Mutating a helical minibinder against LolD

The starting design is a 66-residue minibinder that lays its second and third helices against the target, the lipoprotein-releasing system ATP-binding protein LolD from the Asgard group (the sequence may be a single domain of it).

Target: MAISQIEVSNLIKTYSSRAEELTVLRSISFKIARGEVVCFLGTSGSGKTTTLNLLAGIDKPTAGKIYYGGKDIHEWSTDQLFEYRLKEIGFIFQEFYLLEHLSALENVMVPIILDGESEEVAQDLALELLNQVGLGGRALNLPQELSSGEKQRVCVARAIVNNPSVLIADEPTGTLDSKTGGEIMSLLLRLAKKNKMAMIYTTHDPYFTKLASKIIVLQKGKIIEHSPDDFEDIGYDKSRFEFLFKGEKDE

Starting design: MIKKYLKERGDDMSLIERLKESLEEALKILEEIKDDSDDDYEDREKFKQAYYLVELYVEKLEKNLK

Backbone model:
Amino acid sequence: MAISQIEVSNLIKTYSSRAEELTVLRSISFKIARGEVVCFLGTSGSGKTTTLNLLAGIDKPTAGKIYYGGKDIHEWSTDQLFEYRLKEIGFIFQEFYLLEHLSALENVMVPIILDGESEEVAQDLALELLNQVGLGGRALNLPQELSSGEKQRVCVARAIVNNPSVLIADEPTGTLDSKTGGEIMSLLLRLAKKNKMAMIYTTHDPYFTKLASKIIVLQKGKIIEHSPDDFEDIGYDKSRFEFLFKGEKDE
Amino acid sequence: MIKKYLKERGDDMSLIERLKESLEEALKILEEIKDDSDDDYEDREKFKQAYYLVELYVEKLEKNLK
Repeated sequence: MAISQIEVSNLIKTYSSRAEELTVLRSISFKIARGEVVCFLGTSGSGKTTTLNLLAGIDKPTAGKIYYGGKDIHEWSTDQLFEYRLKEIGFIFQEFYLLEHLSALENVMVPIILDGESEEVAQDLALELLNQVGLGGRALNLPQELSSGEKQRVCVARAIVNNPSVLIADEPTGTLDSKTGGEIMSLLLRLAKKNKMAMIYTTHDPYFTKLASKIIVLQKGKIIEHSPDDFEDIGYDKSRFEFLFKGEKDE
Repeated sequence: MIKKYLKERGDDMSLIERLKESLEEALKILEEIKDDSDDDYEDREKFKQAYYLVELYVEKLEKNLK
């Protein structure tokens, strides 16, 4: 028996203008179990970021439902949705979005402070997490003094500091070289497993698909679920990865 | 670490006050790049993520100050 952390039912997202419509998600359905690691794989423009934004409550679907623990998140009040975003969701962005005038330590403290903790408690917790992500010695540095890999480690600490049930990572290695990207993914997976978090990440790099227990290929607003074995021996073979997307028929 | 941190900043402003100033700067930057034309909806989705972070922080900060 699998208990769903998140259940998505017939999710549709359409953007409308006076001249045309663009339907980005065409009634997609899937489930994410507690502690499950799910990879969304797709090209630019396939709807990966749109899907993550909907799951995090950043945006609202055109139709369909998103259930968190059996509750439809878009029936929640504004205050309930902000609590969801702050407490239940850890979000790791490709572009970091660190506050540039706050140190690494202060950036990690922010979600704790917003959750109502004292500065002293927030500082202790944030420093502990920075040590766990390998940045205890850089706690007082400003973001402009950090490498991209170091910035992403701060983002990981920030995302987990409130003990979320779900990690959402949008192209978490997209700005990193392959070695540093591998280190960040290994860190994320270790922390998600340790804390029993469900994790949803997006990538266009097939190398990182082997890390998930379930792979969802998103293309032209539709999804196909795969096991990691479907990507066996793909390695870093761009031609195999491109084959998965280029040969598709429009439906 | 608290004492050293505060001393290095040379600043008697609380973290909350510095956070408010940092959010105001972030909003200014977001408004400046808002006018950059970008026809890719995926880029607009990433822009929403930046606003998501600022919106959440501003709303919760204002709630905590009340």

Binder helix 3 makes most of the contact. Its early part meets a largely polar region around the target's Gly45, Thr50, Asn53 and Asp170, and its later part runs over the target's Phe82, Leu86 and Leu114. Binder helix 2 covers a neighbouring patch that includes the target's Leu99, Glu106 and Met109.

All structures and changes in binding described here are computational predictions, not experimental observations. Each step mutates the best design so far and is compared with it.

Step 1. Y5Q/K48W. The binder's Tyr5, in helix 1, has no steady target contact, while its Lys48, in helix 3, hydrogen-bonds to the target's Tyr15 and forms a salt bridge with Asp59. The result is expected to be a weaker binder and is dropped. Gln5 makes no steady contact either, and Trp48 only grazes the target's Ile58. A bulky ring may fit this polar spot poorly, but the two mutations cannot be judged separately.

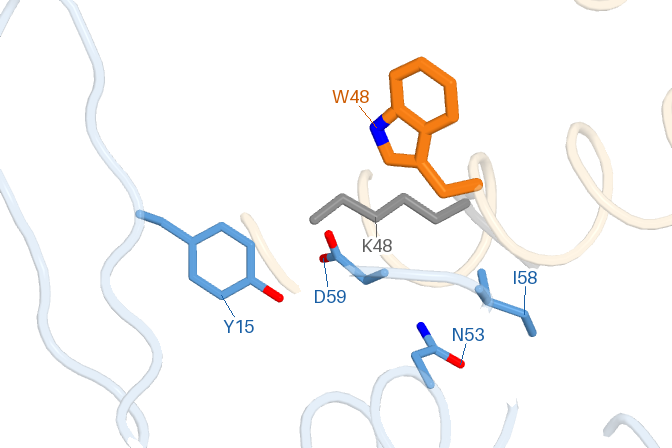
K48W near the target's Tyr15, Asn53, Ile58 and Asp59, with the old side chain in gray, the new one in orange and target residues in blue. Dashes in these pictures mark polar contacts in a single prediction; only those that persist from model to model count as bonds in the text.

Step 2. L15K. In binder helix 2, Leu15 rests against the target's Leu102, Glu106, Met109 and Glu119. With lysine there, the design is expected to be a much weaker binder. No reliable pose emerges, so there are no new contacts to read. The nearby glutamates make a positive charge look attractive, but the site probably needs a broad nonpolar surface more.

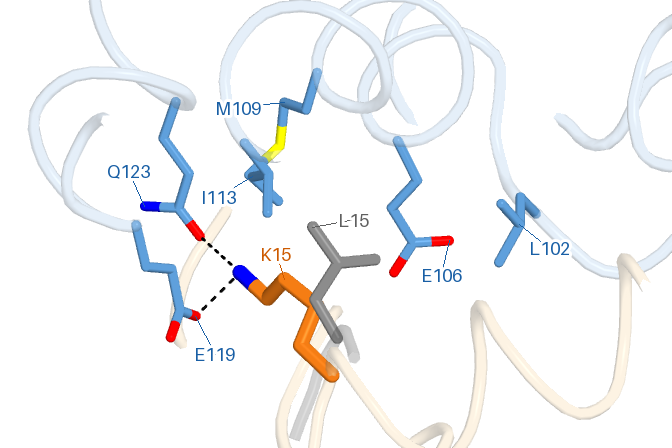
L15K with the target's Leu102, Glu106, Met109, Ile113, Glu119 and Gln123.

Step 3. L23R. Further along helix 2, the binder's Leu23 sits against the target's Leu99. A much weaker binder is expected from this mutation. Arg23 finds no steady partner, and binder helix 3 loses some of its packing on the target's Phe82 and Arg85. A long, charged side chain seems unable to replace the leucine-to-leucine fit, and it may shift the binder's seating.

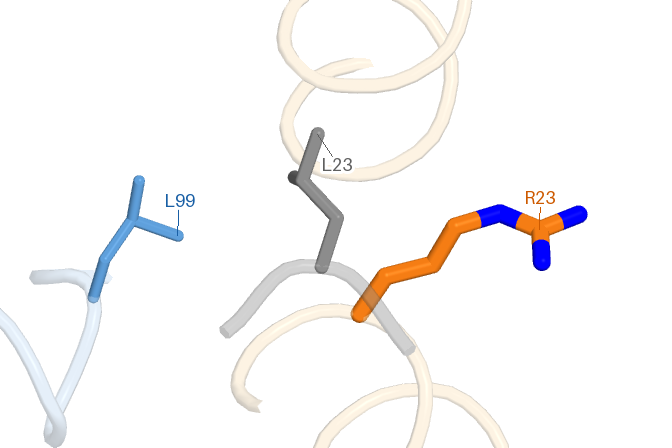
L23R beside the target's Leu99.

Step 4. E45N. The binder's Glu45, in helix 3, hydrogen-bonds to the target's Tyr15, Thr50 and Asn53, packs against Thr49 and Thr50, and lies near the like-charged Asp59. The variant is expected to be a weaker binder. Asn45 keeps the bonds to Tyr15 and Thr50, but loses the side-chain bond to Asn53 and the packing on Thr50. Glutamate's reach and hydrogen-bond acceptors apparently outweigh any repulsion from Asp59.

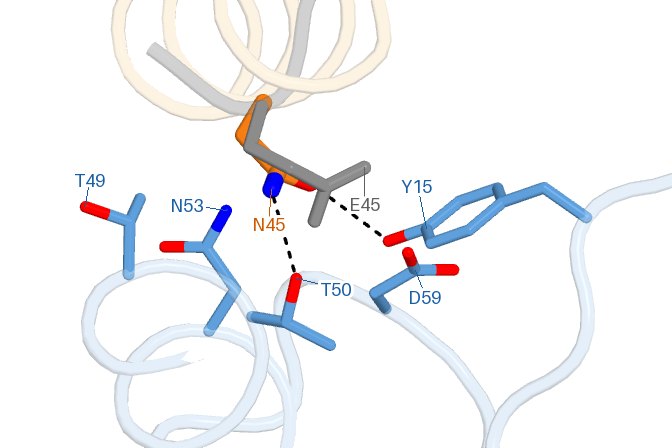
E45N among the target's Tyr15, Thr49, Thr50, Asn53 and Asp59.

Step 5. K46S/N64W. Both sit in binder helix 3. Lys46 hydrogen-bonds to the target's Gln94 and pairs with Asp170, and Asn64 bonds to the backbone of the target's Ile113 and Leu114. Together the mutations are expected to make a weaker binder. Ser46 retains only a bond from its backbone to the target's Tyr97, and Trp64 exchanges its hydrogen bonds for packing on Ile113. Either loss of polar contacts could be responsible.

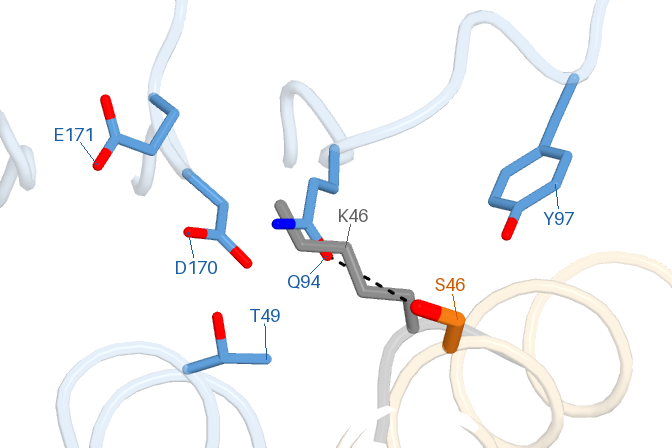
K46S with the target's Thr49, Gln94, Tyr97, Asp170 and Glu171.

Step 6. L56I. Leu56, in binder helix 3, nestles among the target's Phe82, Arg85 and Leu86. The isoleucine version is expected to be a weaker binder. Ile56 still touches Phe82 and Arg85 but misses Leu86, and the binder's Glu55 comes off Phe82. The two residues are isomers, so shape is the likely issue: isoleucine branches closer to the backbone and also suits a helix less well.

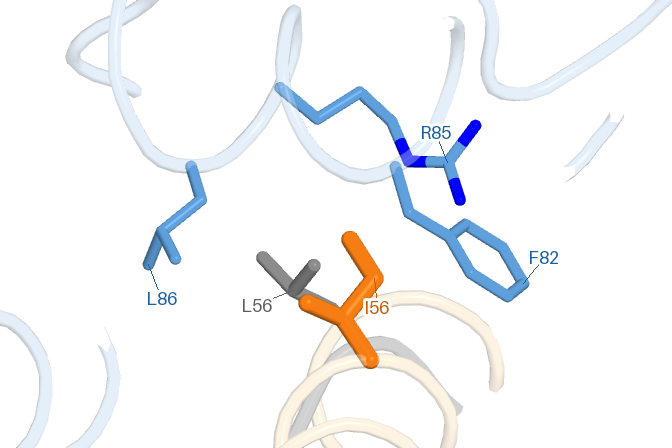
L56I against the target's Phe82, Arg85 and Leu86.

Step 7. L23P. This again replaces the binder leucine that touches the target's Leu99. The design is expected to be a far weaker binder, and it has no dependable pose. Proline lacks both leucine's reach and a backbone NH, so it probably distorts helix 2 as well as giving up the contact.

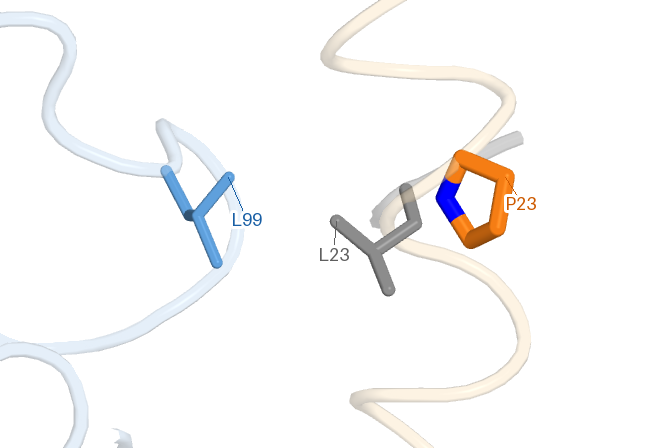
L23P beside the target's Leu99.

Step 8. R18H. The binder's Arg18, in helix 2, forms a salt bridge with the target's Glu106. Histidine here is expected to give a weaker binder, so the starting design remains the best design so far. His18 bonds to the backbone of the target's His101 and leans on Leu102. These contacts from a shorter, mostly neutral side chain apparently do not make up for the lost charge pair.

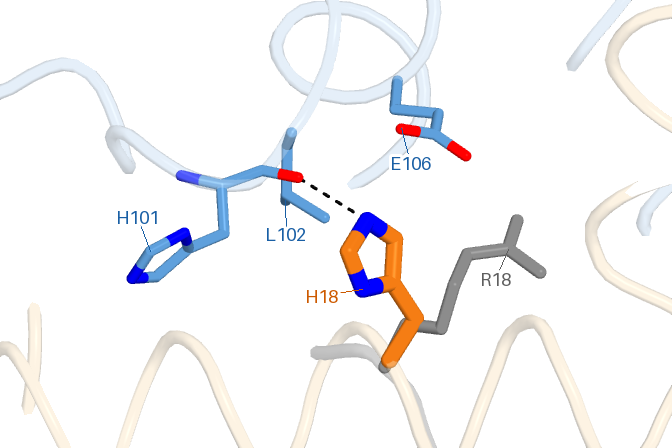
R18H near the target's His101, Leu102 and Glu106.

Step 9. D12S/L15Y. The binder's Asp12 lies in a loop with no steady target contact, and its Leu15 lies against the target's Leu102, Glu106, Met109 and Glu119. This pair is expected to be a stronger binder and becomes the best design so far. Ser12 also stays clear of the target. The binder's new Tyr15 leaves Leu102 but keeps the other partners, adds Ile113 and hydrogen-bonds to the backbone of Glu106. The binder's Ile2 also settles onto the target's Leu105 and Leu140. Tyrosine plausibly supplies the broad surface that lysine lacks, plus a polar anchor, though D12S may share the credit.

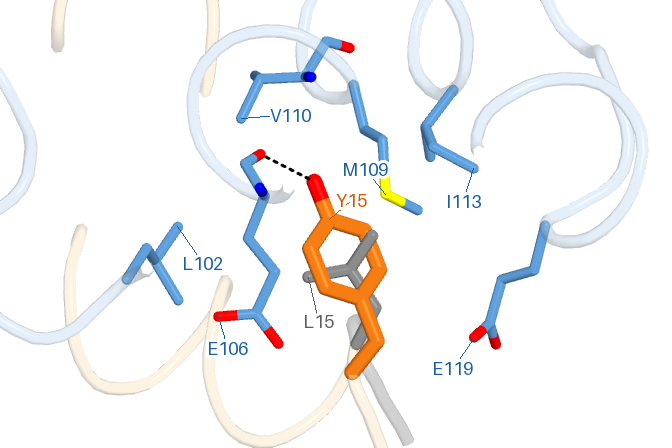
L15Y with the target's Leu102, Glu106, Met109, Val110, Ile113 and Glu119.

Step 10. E42D/Y57H. In binder helix 3, Glu42 now hydrogen-bonds to the target's Ser44 and the backbone of Gly45, while Tyr57 covers the target's Val110 and Leu114. A much weaker binder is expected, and the pair is discarded. Asp42 only brushes its former partners, and His57 keeps Leu114 but loses Val110. Both replacements are smaller, so lost reach at either site could explain the drop.

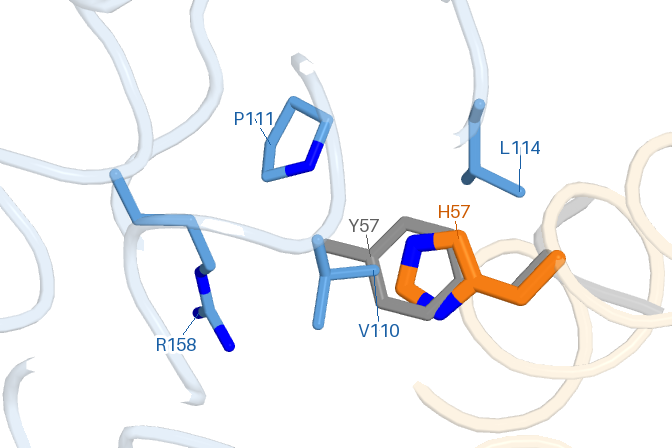
Y57H near the target's Val110, Pro111, Leu114 and Arg158.

Step 11. E45R. At this point the binder's Glu45 hydrogen-bonds to the target's Tyr15 and Thr50 and packs against both, along with Thr49. Reversing the charge is expected to produce a much weaker binder. Arg45 keeps the packing and a bond to Thr50, but loses the bonds to Tyr15 and the Thr50 backbone. The target's Thr49 and Thr50 adjoin a glycine-rich loop of the kind that holds nucleotide phosphates, so a preference for negative charge is plausible. That would fit the asparagine result too.

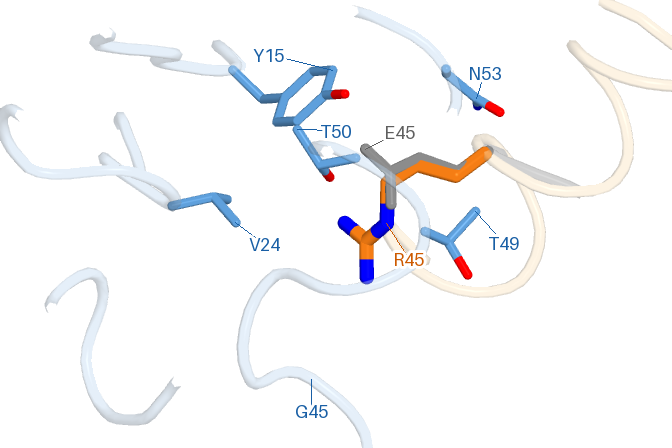
E45R among the target's Tyr15, Val24, Gly45, Thr49, Thr50 and Asn53.

Step 12. A50N/L53D. In the middle of binder helix 3, Ala50 touches the target's Tyr97, and Leu53 now touches Phe93. The double mutant is expected to be a far weaker binder. Asn50 stays on Tyr97, while Asp53 leaves Phe93 for a salt bridge with the target's Arg85, which the binder's Leu56 no longer packs against. Placing polar groups against this aromatic surface probably costs more than the salt bridge returns, although neither mutation is tested alone.

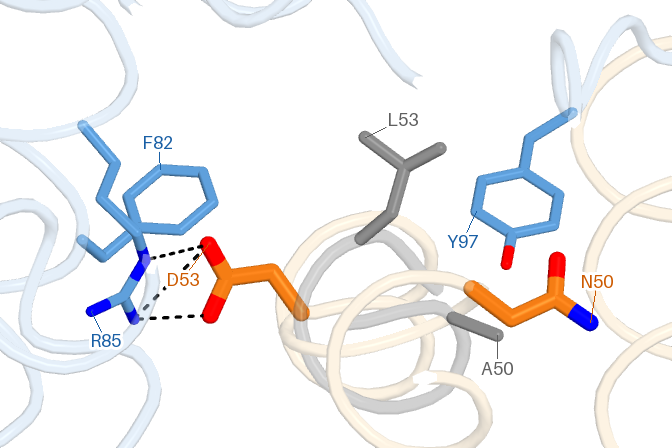
L53D and A50N with the target's Phe82, Arg85 and Tyr97, the old binder overlaid on the new pose.

Step 13. L23I/E45L. The binder's Leu23 contacts the target's Leu99, and its Glu45 bonds to the target's Tyr15 and Thr50. This combination is expected to be a weaker binder. Ile23 hardly reaches Leu99, and Leu45 packs against the target's Tyr15 and Thr49 without any hydrogen bond. The binder's Lys46 also loses its salt bridge to Asp170. Both mutations give up something, so the blame cannot be assigned to one.

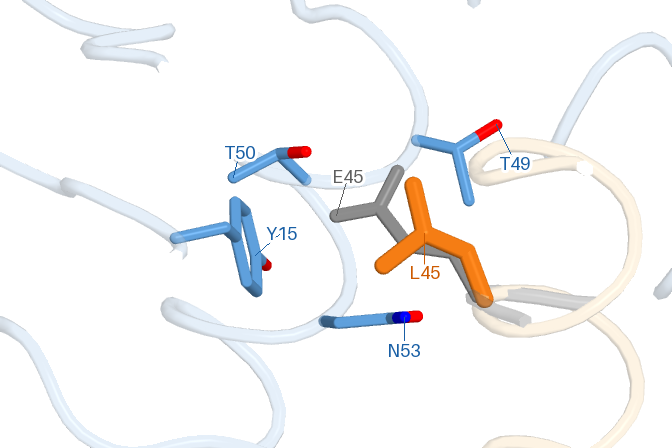
E45L among the target's Tyr15, Thr49, Thr50 and Asn53.

Step 14. Y52A. The binder's Tyr52, in helix 3, lies against the target's Ile58 and Arg85. With alanine, the design is expected to be a stronger binder, and it takes over as the best design so far. Ala52 still touches Ile58, and its backbone hydrogen-bonds to Arg85. The binder's Tyr41 gains a bond to the target's Thr50, and its Lys48 bonds to the target's Tyr15, while bonds to Ser44 and Gly45 are lost. The ring may have been crowding the site, though the contacts alone do not settle this.

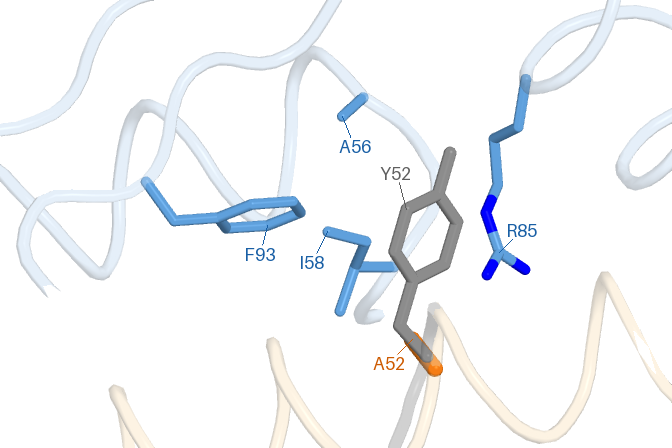
Y52A with the target's Ala56, Ile58, Arg85 and Phe93.

Step 15. I16L/K48M. Ile16, in binder helix 2, now only skims the target's Ile113 and Glu119. The binder's Lys48 bonds to the target's Tyr15 and both packs and pairs with Asp59. The variant is expected to be about as strong a binder as the best design so far, and is not kept. Leu16 skims Ile113, and Met48 packs against Asp59 with no polar bonds. Unless I16L hides a loss, the salt bridge looks dispensable, and a slim side chain may matter more than charge here.

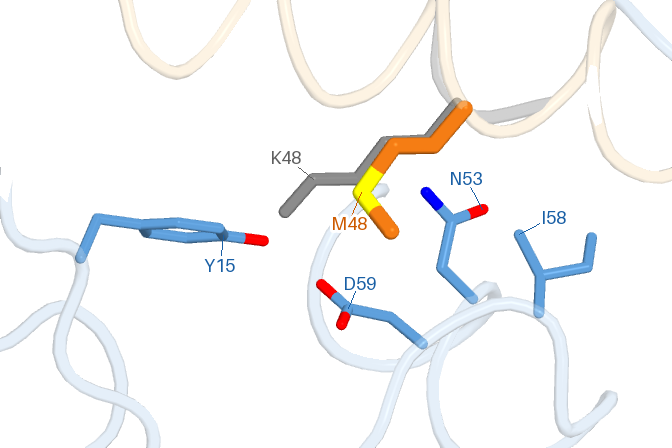
K48M near the target's Tyr15, Asn53, Ile58 and Asp59.

The best design overall comes from step 14 and carries D12S/L15Y/Y52A. It is expected to be a much stronger binder than the starting design, and its interface is predicted with confidence.

Final design: MIKKYLKERGDSMSYIERLKESLEEALKILEEIKDDSDDDYEDREKFKQAYALVELYVEKLEKNLK

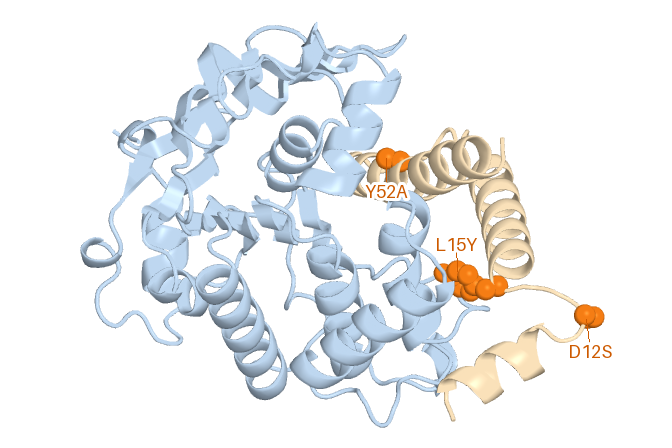
The final complex, with the target in pale blue, the binder in pale orange and the side chains that differ from the start as orange spheres.

So what does this target want? On binder helix 2, the predictions favor a broad side chain at position 15, with tyrosine against the target's Met109 and Ile113 in the best design. They also favor arginine at 18 facing the target's Glu106, and leucine at 23 against Leu99.

On binder helix 3, they favor glutamate at 45 for the pocket by the target's Tyr15 and Thr50, a small residue at 52 beside Ile58 and Arg85, and leucine at 56 against Phe82 and Leu86. Paired mutations suggest, less firmly, keeping the binder's Glu42, Lys46 and Asn64 for polar contacts, and its Ala50, Leu53 and Tyr57 for nonpolar packing. Position 48 appears to accept methionine as well as lysine.

The predictions argue against lysine at 15, arginine at 23 or 45, proline within helix 2, and probably aspartate at 53. Even conservative swaps deserve care when they shorten a side chain or move its branch point away from an existing contact.